User: Which surface of the target does this minibinder cover? The target is a bacterial CheW-like domain-containing protein.

Target sequence: MSQNENTAEDPMLQWVTYQLEDEFYGINVMQVQEVLRLMEIAPVPGAPSYVLGIINVRGNVVTVIDTRARFGLSTKEPDESSRIVIVEVSGHVIGMLVDSVAEVVYLRQSEIDTAPNISDDSSRFIQGVCNREKYLLILVDVNKLLNDEEISDINEL

Starting binder: MTKEEFYQENFDEFIELFEEAWREYLEENGEELLDDEDEIQMIKIRMHIEMRKEFYEAYLEEEAEQQ

Expert: The 67-residue binder lays its first and third helices over a surface made mostly of beta strands, with nonpolar side chains among polar and charged ones. Every structure and binding outcome here is computed, with no measurement behind it. Each step is compared with the parent sequence, meaning the best design so far.

User: What does the binder substitution H48Q do?

Expert: It is predicted to be neutral, so the parent sequence stays. Binder His48, in helix 3, hydrogen-bonds to target Gln14 and rests against Val104. Glutamine might supply a similar polar group, but the variant's placement is uncertain.

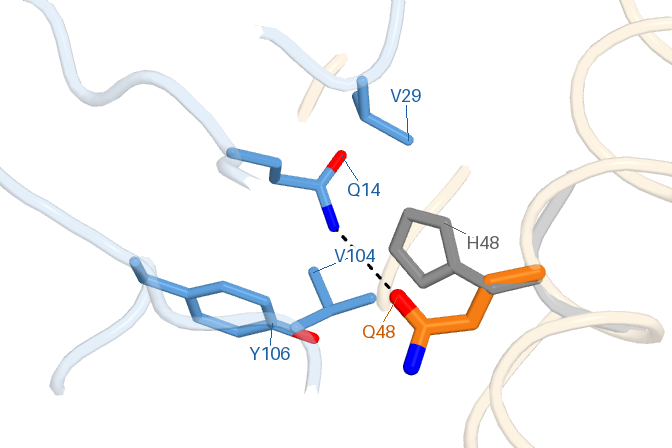
H48Q, with the old side chain gray, the new one orange, and target Gln14, Val29, Val104 and Tyr106 blue. Dashes in these pictures mark polar contacts in a single prediction; the text counts only contacts that most of the models share.

User: And Q8S, in helix 1?

Expert: Predicted affinity is about level, and the substitution is not kept. Binder Gln8 touches target Pro11 and makes a backbone hydrogen bond to target Asn6. Where the shorter serine sits is unresolved.

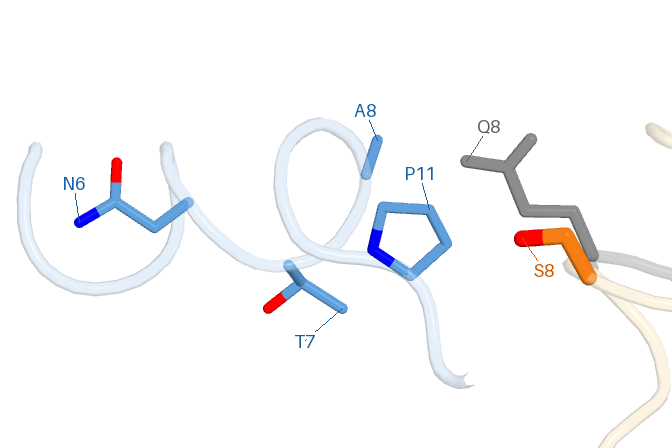
Q8S beside target Asn6, Thr7, Ala8 and Pro11.

User: What about F11L/F14Y/E39Y?

Expert: This step is expected to hurt. Binder Phe11 lies against target Asn6, Met12, Gln14 and Tyr106, binder Phe14 grazes target Gln14, and binder Glu39 forms a salt bridge with target Arg37. Losing the ring at 11 or the charge at 39 could matter, but no reliable structure emerges.

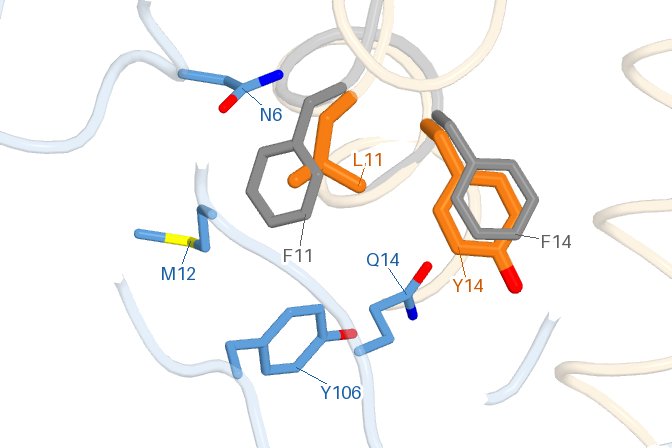
F11L and F14Y near target Asn6, Met12, Gln14 and Tyr106.

User: How does F18Y/E39K/H48R fare?

Expert: Predicted affinity falls, and the binding geometry is unclear. Binder Phe18 only brushes target Tyr106. Lysine at binder position 39 may repel target Arg37, and arginine may be too long for the histidine's site, though neither effect is isolated.

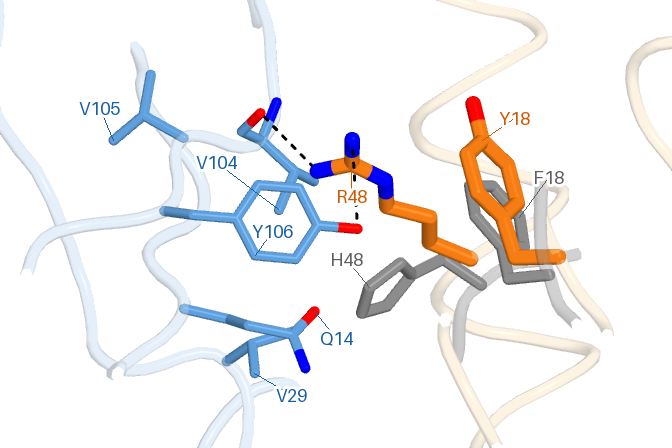
H48R and F18Y with target Gln14, Val104 and Tyr106.

User: What happens with F11M?

Expert: It is predicted to be tolerated, with no gain to carry forward. Flexible, nonpolar methionine might replace some of the ring's packing against target Met12 and Tyr106, but its contacts cannot be assigned.

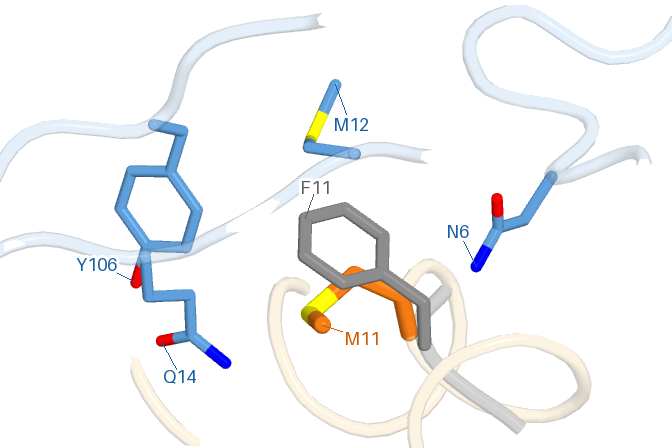
F11M among target Asn6, Met12, Gln14 and Tyr106.

User: And E39L/Q41I/I49R, all in helix 3?

Expert: The combination is predicted to be deleterious. It removes the charge paired with target Arg37 and puts arginine where binder Ile49 skims target Val29, Val32 and Gln33. Binder Gln41 has only faint contact with target Val101 through Glu103. Without a dependable structure, the cause stays open.

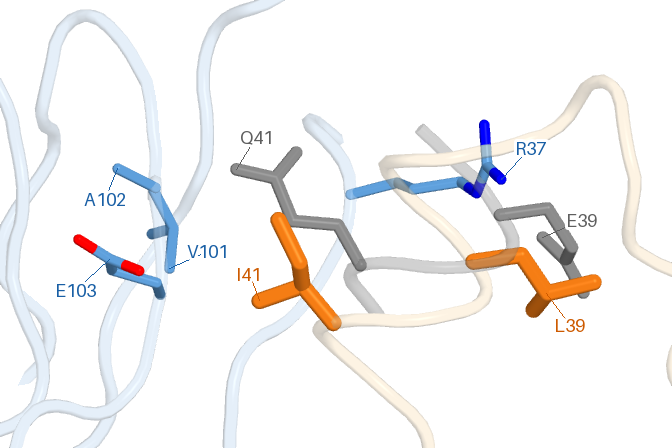
Q41I and E39L with target Arg37, Val101, Ala102 and Glu103.

User: What does I49L do?

Expert: Predicted affinity rises sharply, and this becomes the parent sequence. Where isoleucine hardly reaches the target, binder Leu49 settles against target Val32 and Glu34. The two side chains are equal in size, but leucine branches farther from the backbone, which probably fits this patch better and also suits a helix.

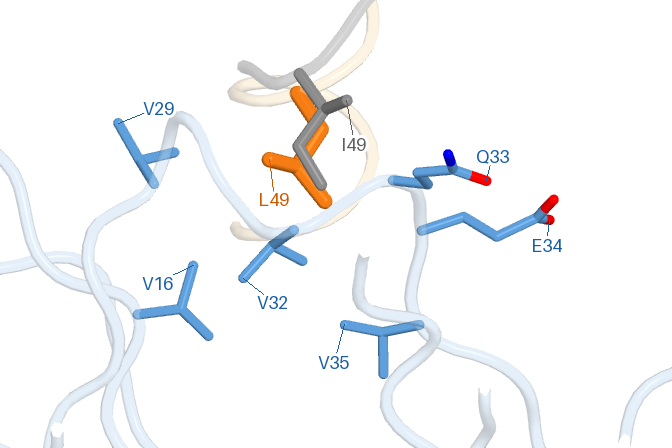
I49L beside target Val29, Val32, Gln33 and Glu34.

User: What about F14Y alone?

Expert: It is expected to hurt. Either ring at binder position 14 merely grazes target Gln14, so local contacts do not explain the result. Elsewhere, binder Asp38 loses its hydrogen bond to target Ser81 and binder Met42 loses contact with target Leu36, suggesting a shift in seating.

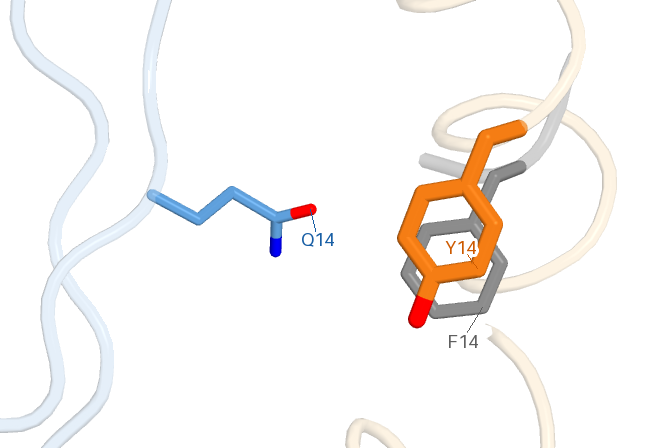
F14Y next to target Gln14.

User: And F14W/Q41A/R52K?

Expert: Predicted affinity decreases. Binder Trp14 gains a hydrogen bond to target Gln14, while binder Lys52 keeps arginine's contact with target Val29 but loses its bond to Gln14. Binder Ala41 touches target Ala102, as glutamine does. New contacts from binder Gln8 and Ile45 do not compensate, perhaps because the arginine's bond matters more or tryptophan is too bulky.

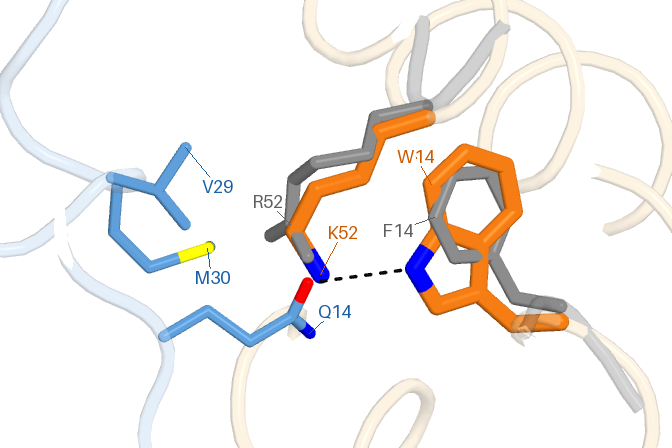
R52K and F14W with target Gln14, Val29 and Met30.

User: How does E4N/D12E/E39Y compare?

Expert: It is predicted to be severely damaging, with no trustworthy placement. Binder Glu4 and Asp12 scarcely meet the target, so the lost salt bridge from binder Glu39 to target Arg37 is a plausible cause, though the three substitutions cannot be separated.

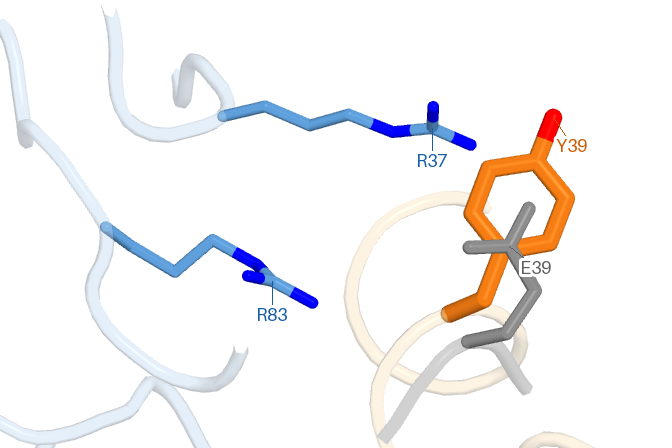
E39Y near target Arg37 and Arg83.

User: What about Q41D/I45G/H48F?

Expert: Predicted affinity falls steeply, and the new contacts are uncertain. Glycine removes the binder Ile45 side chain that lies on target Val101 and Glu103, and it tends to destabilize helices. Phenylalanine cannot make histidine's hydrogen bond, and aspartate brings charge beside target Ala102. Any of these may contribute.

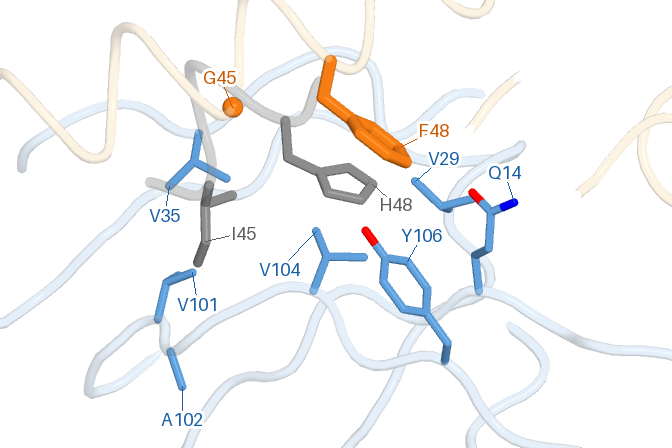
H48F and I45G with target Gln14, Val101, Val104 and Tyr106.

User: What does M42L do?

Expert: It is predicted to be beneficial and joins the parent sequence. Binder Leu42 keeps methionine's contacts with target Val35, Arg37 and Arg83, giving up Leu36. Binder Arg46 also regains a hydrogen bond to the backbone of target Val35. The more compact side chain may let helix 3 sit more snugly.

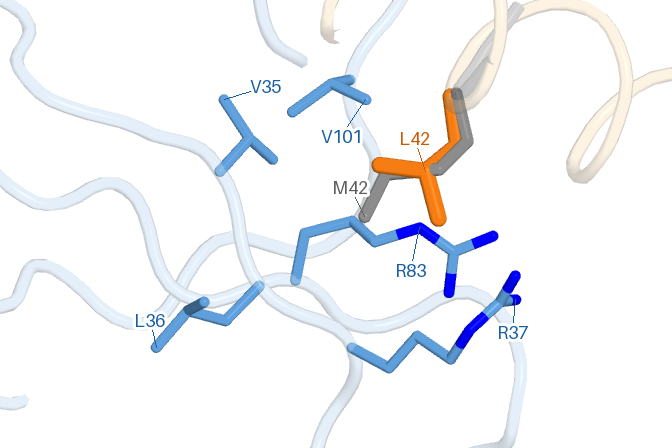
M42L among target Val35, Leu36, Arg37 and Arg83.

User: And H48L?

Expert: This is expected to hurt badly. Binder Leu48 still touches target Val104 but loses the hydrogen bond to Gln14 and the packing against Tyr106. Since glutamine is tolerated in the starting design, the site seems to prefer a moderately sized side chain that can hydrogen-bond.

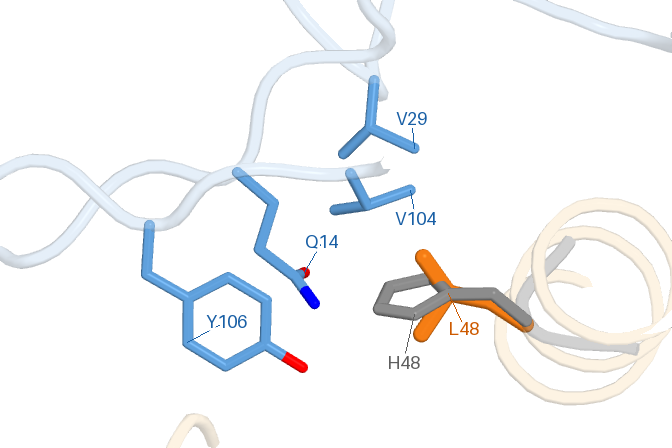
H48L with target Gln14, Val29, Val104 and Tyr106.

User: What happens with Y7M/F11H/I15D, in helix 1?

Expert: Predicted affinity decreases greatly. Binder Met7 retains little of tyrosine's contact with target Met30, and binder His11 holds target Met12 but not Gln14 or Tyr106. Binder Asp15 keeps isoleucine's contact with target Tyr106 and adds a hydrogen bond, which may not repay the lost packing and the cost of partly burying a charge.

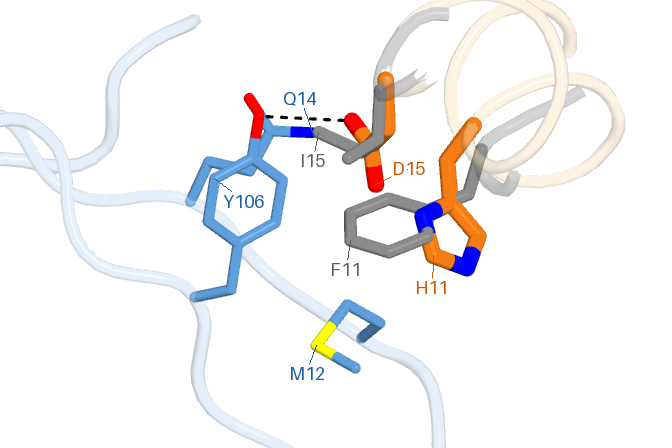
F11H and I15D near target Met12, Gln14 and Tyr106.

User: And Q8S/F11H/Q41A?

Expert: The step is predicted to be advantageous, and all three substitutions enter the parent sequence. Binder Ser8 hydrogen-bonds to the backbone of target Met12, where glutamine makes only glancing contact. Binder His11 lies against target Met12 and Tyr106 but loses Gln14, and binder Ala41 still meets target Ala102. Binder His48 gains a hydrogen bond to target Tyr106, while binder Leu49 loses target Val32. The new bonds may explain the gain, but no single substitution can be credited.

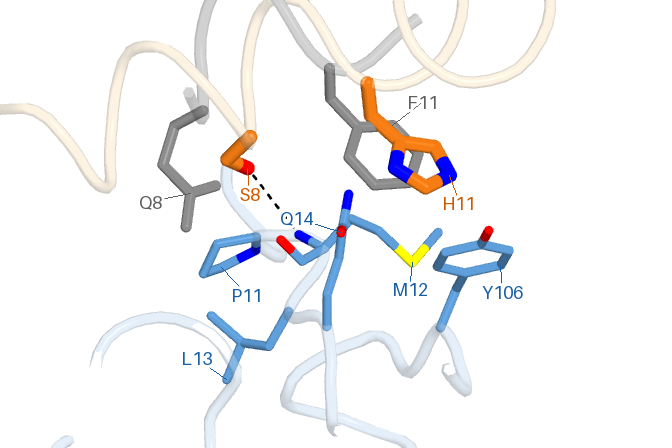
F11H and Q8S with target Pro11, Met12, Gln14 and Tyr106.

User: What does K3R do?

Expert: It is predicted to be neutral and is not adopted. Both side chains lean on target Met30, probably through their similar hydrocarbon stems.

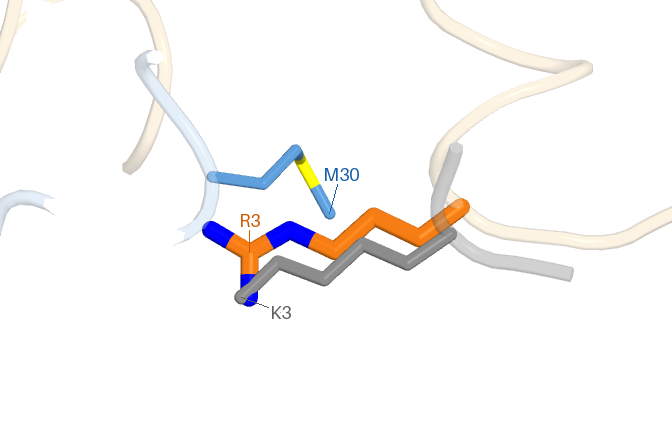
K3R beside target Met30.

User: What about K3R/E4Q/K53R?

Expert: Predicted affinity holds steady, so the parent sequence stays. Binder positions 3 and 4 keep their contacts with target Met30 and Leu13. Binder Gln4 and Arg53 add hydrogen bonds to the target backbone at Met12 and Gln33, respectively, but these may simply replace bonds to water.

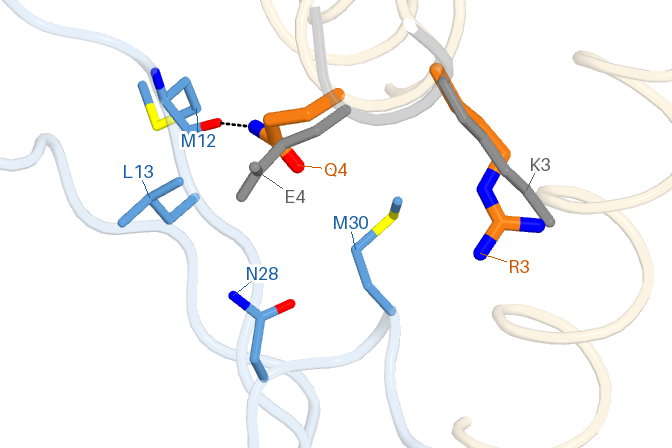
E4Q and K3R near target Met12, Leu13, Asn28 and Met30.

User: And S8A?

Expert: It is predicted to be tolerated without improvement, so serine remains. Binder Ala8 loses the bond to target Met12 and just brushes Thr7, while binder His11 picks up contact with target Gln14. Either that packing compensates or the serine's bond contributes little.

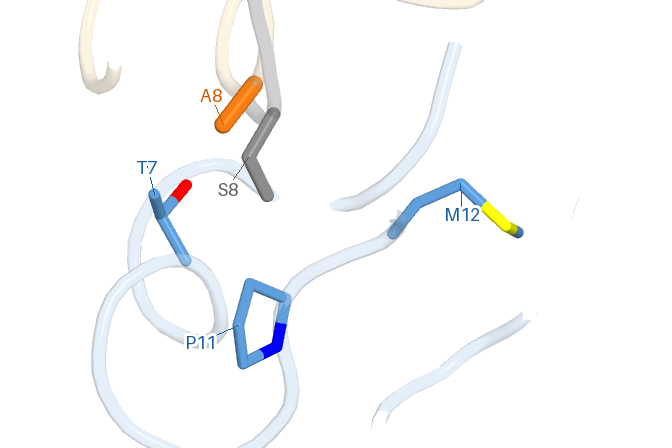
S8A with target Thr7, Pro11 and Met12.

User: Which design is best overall, and what does this target want from a binder?

Expert: The best carries Q8S/F11H/Q41A/M42L/I49L. Its predicted affinity is far above the starting design's, and its interface is modelled with confidence.

Final binder: MTKEEFYSENHDEFIELFEEAWREYLEENGEELLDDEDEIALIKIRMHLEMRKEFYEAYLEEEAEQQ

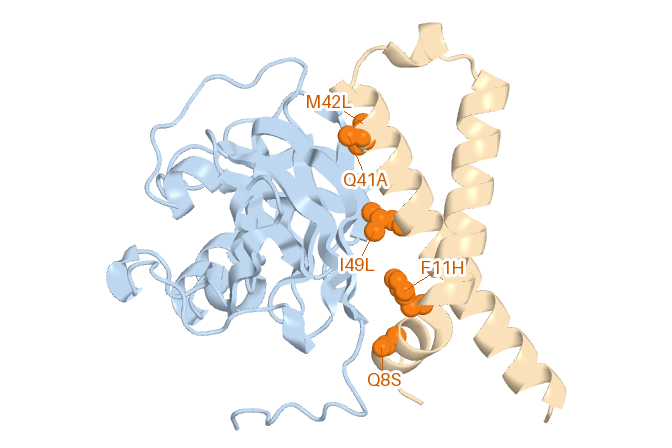
The final complex, with the target pale blue, the binder pale orange and side chains that differ from the start as orange spheres.

The predictions favor well-fitted nonpolar side chains along binder helix 3: leucine at 49 against target Glu34, leucine at 42 against target Val35, Arg37 and Arg83, and isoleucine at 45 over target Val16, Val101 and Glu103. The leucines have the clearest support, since each is expected to help as a single substitution. Alanine suffices at 41.

Around that core they favor polar partners: binder His48 bonding to target Gln14 and Tyr106, binder Arg52 to target Gln14, binder Asp38 to target Ser81, and binder Glu39 pairing with target Arg37 and Arg83. In helix 1, binder Tyr7, His11 and Ile15 cover target Met30, Met12 and Tyr106, with some latitude at binder positions 3, 8 and 11.

They disfavor leucine at binder position 48 and tyrosine at 14. On the weaker evidence of combined substitutions, they also argue against removing the negative charge at 39, placing glycine at 45, or putting charge at 15 or 49. Extra hydrogen bonds alone do not reliably raise predicted affinity, so the predictions favor refining side-chain shape while preserving the existing polar pairings.